A binder for this site on hypoxanthine phosphoribosyltransferase from Acidobacteriota must fit a surface made mostly of loops, where nonpolar side chains lie among charged groups and exposed backbone. Burying nonpolar surface is generally favorable, but any polar group stripped of water along with it needs a new partner. All the structures and changes in binding described here are computed, not measured.

Target sequence: MKLSGEILIGEGRLRERVDALARAIATDTPEGTTLSVLALMDGAFVFASDLVRRLPMPVRLALVPVRSVDRGGDPSAIALPDEFPVEGADVLVVEDILDTGRTLAALRRHLLSCRPARVRIAVLLDKPARRVVNVPTEYVGFTVPDVWLVGYGLDADGLFRNLPYLTYAE

Starting minibinder, 85 residues: SIQERFKEKYKGKKITLEQFRELVKKLAQEFKDVGWFKSEKDFEEFLSLLSSPEFKKAYEEARKNPRAAVRQALRFLERWFQRNQ

Folding the sequences together gives this model.
């Protein structure tokens, strides 16, 4: 697998956008609230780390493998850690890419059935050309076409997650 | 992805100028659909460049194979976006 060498979204733009998302989340979150963040791994590990470290309120953080929540759209099969109580919580789901929407829609439905205070979703990338199921998504980093991207946590064959920017896979 | 579909469709083949132009148009439309062109005027201005000497120069490398075509198409768009931020 080779990289194109062209940078789609540079490190500075990523930093500025994550700052803006954190401010929007803080503005939308009542004072005194503990925010319960559910980050979907592995792809979101850079985005989630950068985002939560900019949040001004206490954060309860759970890092969950995508396959633990991507159960073919069956919300009853979703298993969350015992240390992540949902009832009454202000929940923020953090994901790297919103593409088909199936995983996030099923997860959102599952979380809502647990009677949280509310559920919000933040994604680094939105790929609307891939959409199959619409899901309310309050915070979007960048809207991009259906191109294969790597870097900033995104991989090709497990590689390039460490790049501080987004570039094209070849 | 657009990259994967194009490379599979033309696997092992050289790329014609028309195929390269259509690739760039398709990619440009995808970026337009997600708001990367500031206006319809900017999009039409970009499309007018597909008849330019710069585009024909990019084709010299793009014609070799689908991978080269994809690389040159993305480069042409990125240069536009950098210039028109």
């Amino acid at each position: 697998m080779k990289l194109s060498g062209e940078i789609l979204i540079g490190e500075g733009r990523l930093r500025e956008r994550v700052d803006a998302l954190a401010r929007a989340i803080a503005t939308d979150t009542p004072e005194g609230t503990t925010l319960s963040v559910l980050a979907l791994m592995d792809g979101a590990f850079v985005f989630a780390s950068d985002l939560v470290r900019r949040l001004p309120m206490p954060v309860r953080l759970a890092l969950v493998p995508v396959r633990s929540v991507d159960r073919g759209g069956d919300p009853s099969a979703i298993a969350l850690p015992d240390e992540f109580p949902v009832e009454g919580a202000d929940v923020l789901v953090v994901e790297d890419i919103l593409d088909t929407g199936r995983t996030l829609a099923a997860l959102r439905r599952h979380l809502l059935s647990c009677r949280p205070a509310r559920v919000r979703i933040a994604v680094l990338l939105d790929k609307p050309a891939r959409r199959v199921v619409n899901v309310p998504t309050e915070y979007v980093g960048f809207t991009v076409p259906d191109v294969w991207l790597v870097g900033y946590g995104l991989d090709a064959d497990g590689l390039f997650r460490n790049l501080p920017y987004l570039t094209y896979a070849e | 992805s657009i990259q994967e579909r194009f490379k599979e469709k033309y696997k092992g083949k050289k790329i014609t100028l028309e195929q390269f132009r259509e690739l760039v148009k398709k990619l440009a439309q995808e970026f337009k659909d997600v708001g990367w062109f500031k206006s319809e005027k900017d999009f039409e201005e970009f499309l007018s460049l597909l008849s330019s000497p710069e585009f024909k120069k990019a084709y010299e490398e793009a014609r070799k194979n689908p991978r080269a075509a994809v690389r040159q198409a993305l480069r042409f768009l990125e240069r536009w976006f950098q210039r028109n931020q």

At the outset, the binder's first helix meets target Asp146, Val147 and Trp148. Phe31 and Val34 in its second helix, with Trp36 in the following loop, cover a patch around target Leu8 and Pro145. Its fifth helix reaches target Glu6, Tyr168 and Glu170. Each round makes substitutions in the incumbent, the best binder design so far.

Round 1 changes serine 1 to valine at the N terminus and leucine 27 to isoleucine in helix 2. Relative to the incumbent, the variant is predicted to bind about the same. Residue 1 shifts from target Val147 to Asp146, residue 27 loses a marginal contact, and binder Ile2 and Gln3 give up hydrogen bonds to the target backbone. Those bonds apparently contribute little. The starting design stays.

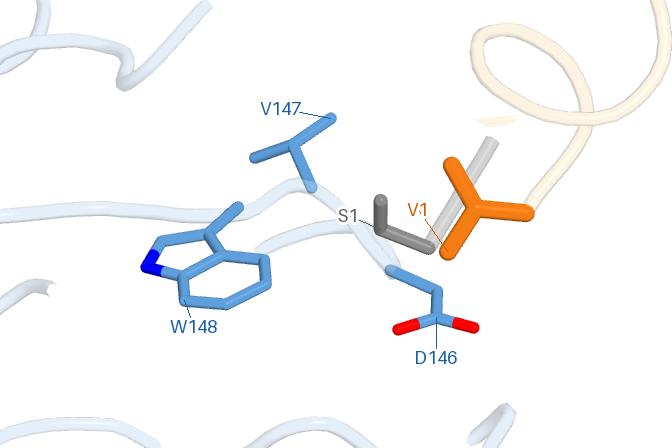
Serine 1 (gray) to valine (orange), with target Asp146, Val147 and Trp148 in blue. The close-ups each come from a single predicted structure, whose polar contacts are dashed; the text follows the consensus of the predictions, so the two can differ.

Round 2 changes glutamate 4 to alanine in helix 1, and the variant is expected to bind about as well as before. The glutamate only grazes target Trp148, so little seems to be lost with it. Nearby N-terminal contacts lapse while binder Glu78 gains a hydrogen bond to the backbone of target Ile7. The substitution is not kept.

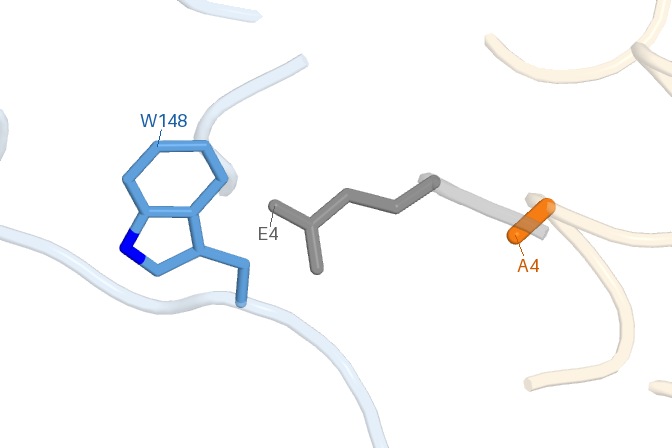
Glutamate 4 to alanine, beside target Trp148.

Round 3 changes leucine 74 to histidine and glutamate 78 to aspartate, both in helix 5. It would seem that this leaves predicted affinity higher. His74 rests against target Tyr168, as leucine does. Whereas Glu78 hardly reaches the target, the shorter Asp78 settles against target Leu8 and Tyr168 and hydrogen-bonds to the tyrosine. Binder Gln82 also gains a hydrogen bond to the backbone of target Ile7. These gains may outweigh repulsion between Asp78 and target Glu6, though neither substitution can be credited alone. Both enter the incumbent.

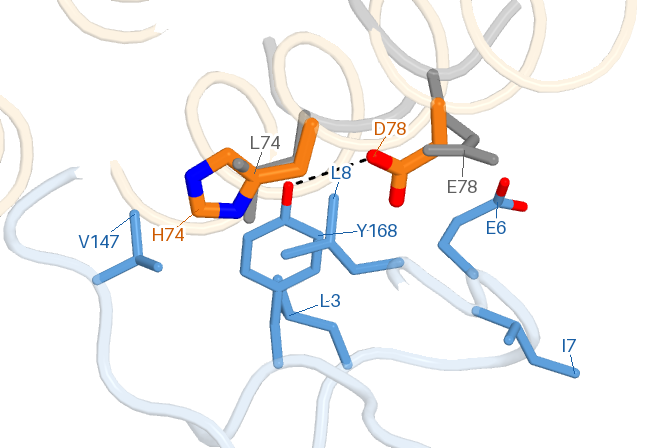
Leucine 74 to histidine and glutamate 78 to aspartate, with target Glu6, Ile7, Leu8 and Tyr168.

Round 4 changes glutamate 30 to arginine in helix 2 and arginine 67 to lysine in helix 5. Compared with the incumbent, this design is predicted to bind far worse. Beforehand, Glu30 lies against target Pro145 and Arg67 brushes target Glu170. The variant cannot be placed reliably on the target, so blaming the charge reversal would be conjecture. Both substitutions are dropped.

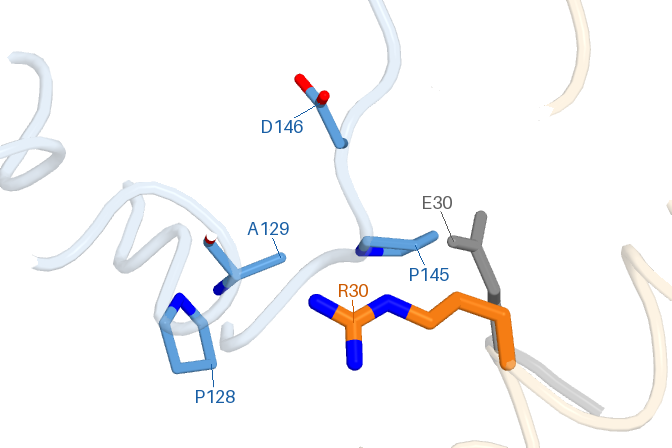
Glutamate 30 to arginine, laid onto the incumbent's pose near target Pro145 and Asp146.

Round 5 changes histidine 74 to leucine and arginine 75 to lysine in helix 5, giving a variant expected to bind worse. Leucine still meets target Tyr168 and lysine still touches target Glu6, but the arginine's salt bridge to that glutamate is gone. Binder Asp78 also lets go of target Leu8 and Tyr168. Either loss could matter, and the incumbent stands.

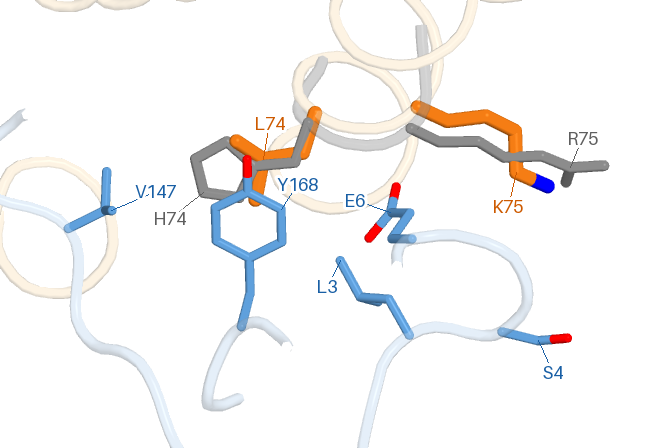
Histidine 74 to leucine and arginine 75 to lysine, with target Glu6, Val147 and Tyr168.

Round 6 changes phenylalanine 31 to valine in helix 2, which appears to leave computed affinity far lower. The aromatic ring spans target Leu8 and Pro145, and with valine no dependable complex emerges. A short, branched side chain presumably cannot fill this nonpolar space, and it may support the helix less well. Phe31 stays.

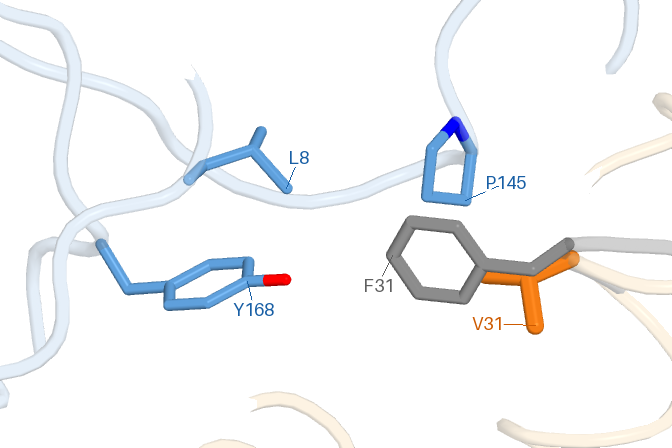
Phenylalanine 31 to valine, with target Leu8, Pro145 and Tyr168.

Round 7 changes histidine 74 to tryptophan in helix 5. Relative to the incumbent, the variant is predicted to bind worse. The larger ring keeps target Tyr168 and adds target Val147, yet binder Asp78 again loses its packing and hydrogen bond. The same loss accompanies leucine in round 5, suggesting that histidine helps seat the aspartate a helical turn away. The tryptophan is rejected.

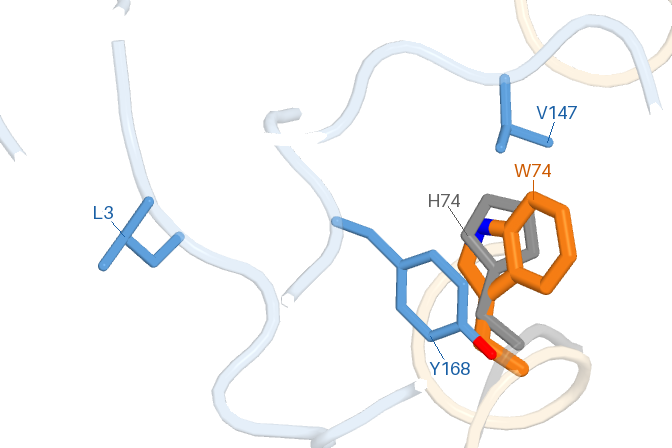
Histidine 74 to tryptophan, with target Leu3, Val147 and Tyr168.

Round 8 changes phenylalanine 31 to glutamate in helix 2 and glutamine 85 to leucine at the C terminus. This variant is expected to bind far worse, and it has no trustworthy bound structure. Gln85 only skims target Arg13, whereas Phe31 covers nonpolar surface where a carboxylate would be costly to bury. Round 6 makes position 31 the likelier cause. Neither change is kept.

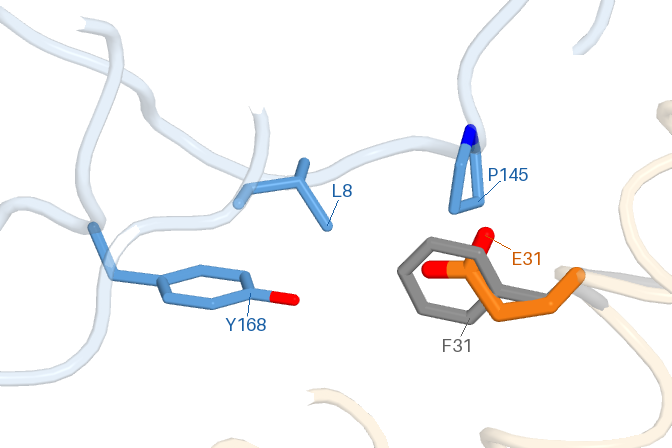
Phenylalanine 31 to glutamate, laid onto the incumbent's pose beside target Leu8, Pro145 and Tyr168.

Round 9 changes aspartate 78 to valine in helix 5 and the terminal glutamine 85 to glutamate. Together they seem to leave modelled affinity higher. Valine gives up contact with target Leu8 and the hydrogen bond to target Tyr168, but it still lies against the tyrosine and brings no negative charge near target Glu6. Glu85 finds no lasting partner. Elsewhere, binder Glu30 gains a hydrogen bond to the backbone of target Asp146, and binder Val34 meets target Pro145, while Phe31 leaves target Leu8. Relief of repulsion is a plausible explanation, though not an isolated one. This design becomes the incumbent.

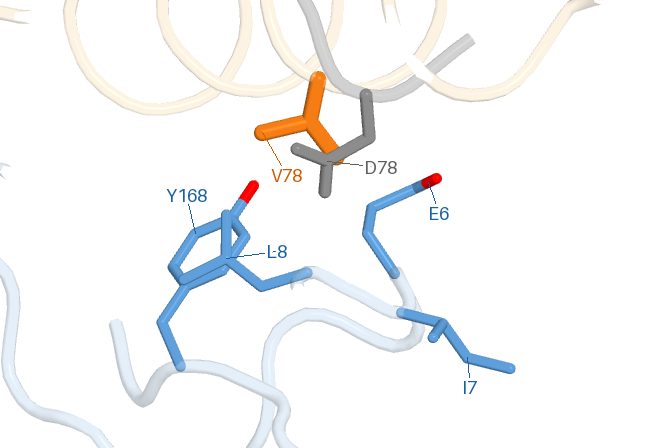
Aspartate 78 to valine, with target Glu6, Leu8 and Tyr168.

Round 10 changes glutamate 30 to glutamine in helix 2 and arginine 71 to leucine in helix 5. Against the new incumbent, the variant is predicted to bind far worse. Gln30 stays on target Pro145 and removes a like charge near target Asp146, but loses the hydrogen bond to that residue's backbone. Residue 71 trades target Glu170 for Ser4. The hydrogen bond may be worth more than the repulsion costs, or the arginine may matter. Both substitutions are discarded.

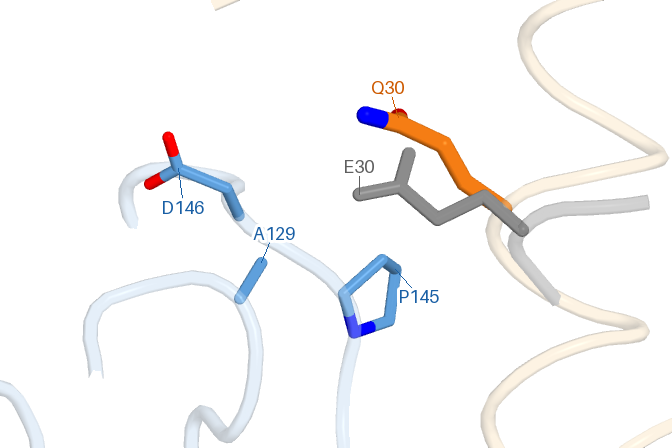
Glutamate 30 to glutamine, with target Ala129, Pro145 and Asp146.

Round 11 changes arginine 75 to leucine and glutamine 82 to alanine in helix 5, and the resulting variant is expected to bind worse. Residue 75 moves from target Glu6 to Tyr168. Ala82 touches target Glu6 but cannot reproduce the glutamine's hydrogen bond to the backbone of target Ile7. The new packing apparently fails to repay the lost polar interactions, and the incumbent remains.

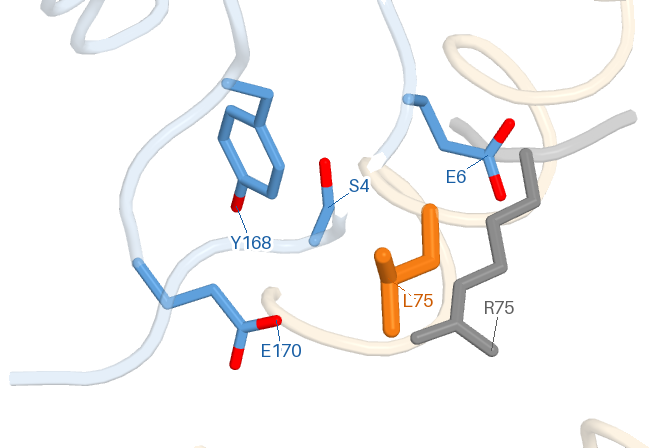
Arginine 75 to leucine, with target Ser4, Glu6, Tyr168 and Glu170.

Round 12 changes phenylalanine 31 to lysine in helix 2 and arginine 79 to glutamine in helix 5. Predicted affinity comes out far lower, with no credible docked arrangement. The changes remove both the ring on target Pro145 and a salt bridge to target Glu6. Their effects cannot be separated, but every replacement of Phe31 so far has fared badly. Neither is retained.

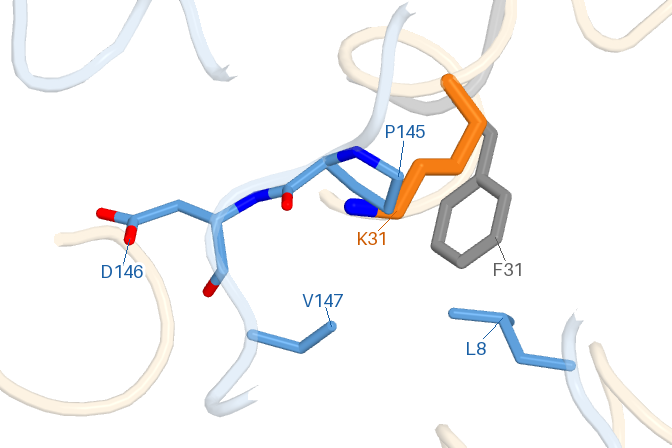
Phenylalanine 31 to lysine, laid onto the incumbent's pose near target Leu8, Pro145 and Asp146.

Round 13 changes tryptophan 36 to methionine in the loop after helix 2. Relative to the incumbent, this design is expected to bind far worse. Tryptophan covers target Leu8, Ile9 and Pro145 and hydrogen-bonds to the backbone of target Thr143. Methionine keeps only Leu8 and Pro145, and binder Val34 slips off target Pro128. Hydrophobicity alone seems insufficient where an indole offers both breadth and a hydrogen-bond donor. Trp36 stays.

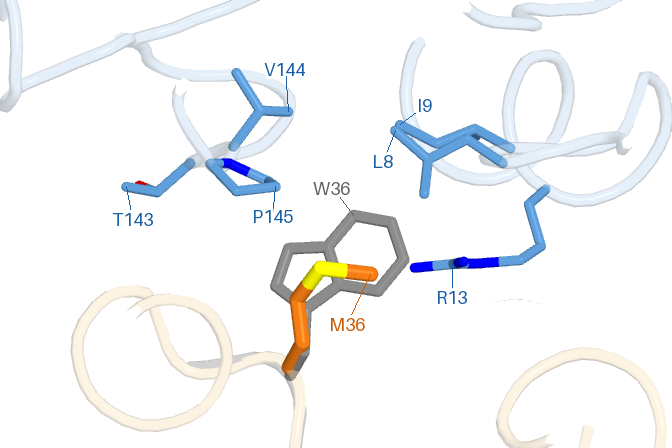
Tryptophan 36 to methionine, with target Leu8, Ile9, Thr143 and Pro145.

Round 14 changes asparagine 65 to aspartate in a loop, and this variant is predicted to bind about the same. Neither side chain holds a steady contact with the target, so the added charge presumably has little to act on. The incumbent keeps its asparagine.

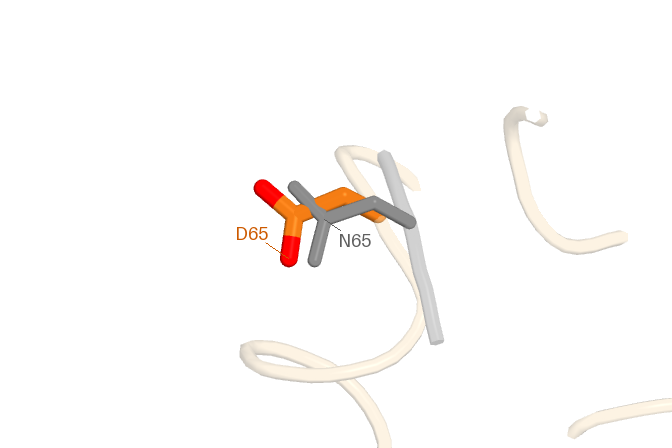
Asparagine 65 to aspartate, with no target residue near enough to be drawn.

Round 15 changes valine 78 to isoleucine and glutamine 82 to arginine in helix 5. It would seem that computed affinity ends up lower. Isoleucine reaches target Leu8 as well as Tyr168, while arginine leans on target Ile7 without the glutamine's backbone hydrogen bond. Binder Trp36 also loses target Ile9. Both losses echo round 11 and may outweigh the extra packing. The pair is set aside.

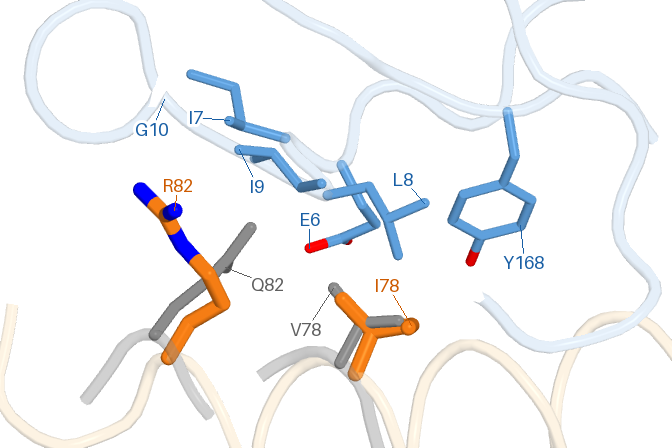
Valine 78 to isoleucine and glutamine 82 to arginine, with target Ile7, Leu8, Ile9 and Tyr168.

Round 16 changes histidine 74 to leucine in helix 5. Compared with the incumbent, the variant is predicted to bind better. Leucine keeps target Tyr168 and releases target Val147, while binder Glu85 comes to rest on target Arg13. The contacts do not fully explain the gain. In round 5 this substitution comes with Lys75 and has Asp78 as its neighbor; with Val78 there instead, histidine may have no polar partner to support, so that leucine suits the tyrosine better. The substitution is carried forward.

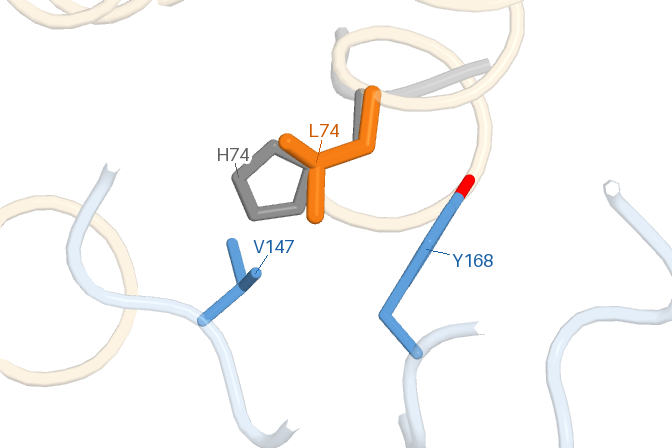
Histidine 74 to leucine, with target Val147 and Tyr168.

Round 17 changes valine 78 to phenylalanine and glutamine 82 to glutamate in helix 5. The variant is expected to bind far worse. Phenylalanine spreads beyond target Tyr168 onto Glu6 and Leu8, but Glu82 forfeits the hydrogen bond to target Ile7 and finds no other partner. Binder Glu30 also disengages from target Pro145 and Asp146. The bulky ring may displace the binder, or the new charge may be unwelcome near target Glu6. Neither change is adopted.

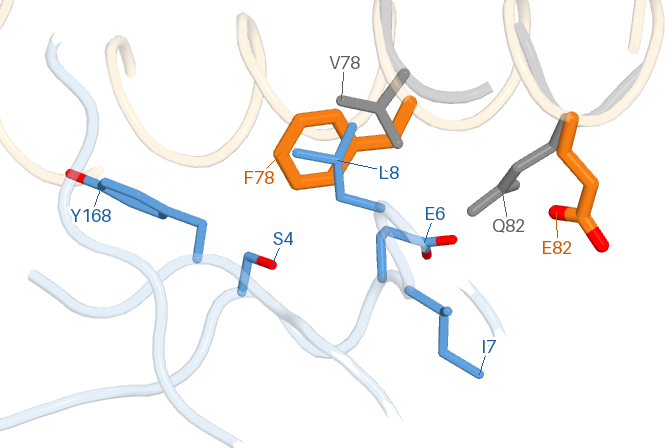
Valine 78 to phenylalanine and glutamine 82 to glutamate, with target Glu6, Ile7, Leu8 and Tyr168.

The best design overall is the incumbent from round 16, which has a confidently modelled interface and is predicted to bind far better than the start. Because position 74 has returned to leucine, its only net substitutions are glutamate 78 to valine and glutamine 85 to glutamate.

Final sequence: SIQERFKEKYKGKKITLEQFRELVKKLAQEFKDVGWFKSEKDFEEFLSLLSSPEFKKAYEEARKNPRAAVRQALRFLVRWFQRNE

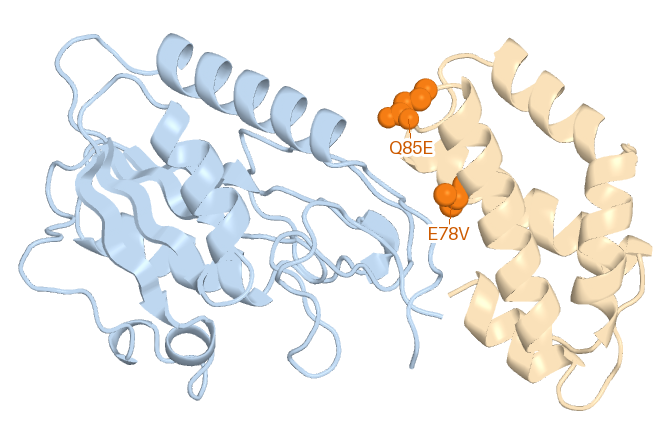
The whole final complex, with the target pale blue, the binder pale orange and side chains that differ from the start as orange spheres.

For this target, the predictions favor large aromatic side chains on the nonpolar patch: binder Phe31 on target Pro145, and binder Trp36 across target Leu8, Ile9 and Pro145, with binder Val34 alongside. On target Tyr168 they favor the modest aliphatic pair of Leu74 and Val78, whose identities are best judged together. Around this packing, they favor hydrogen bonds from binder Glu30, Trp36 and Gln82 to the backbone of target Asp146, Thr143 and Ile7, respectively, and binder Arg75 and Arg79 opposite target Glu6. Apart from Trp36, the evidence for these polar roles comes from paired substitutions.

The binder's N-terminal residues and position 65 appear tolerant of the changes tried. The predictions disfavor a small or charged residue at binder position 31, loss of the indole at 36, and tryptophan at 74, at least beside Asp78. Less certainly, they disfavor an acid at 78 near target Glu6, and any extra packing bought at the price of a hydrogen bond to the target backbone from position 30 or 82.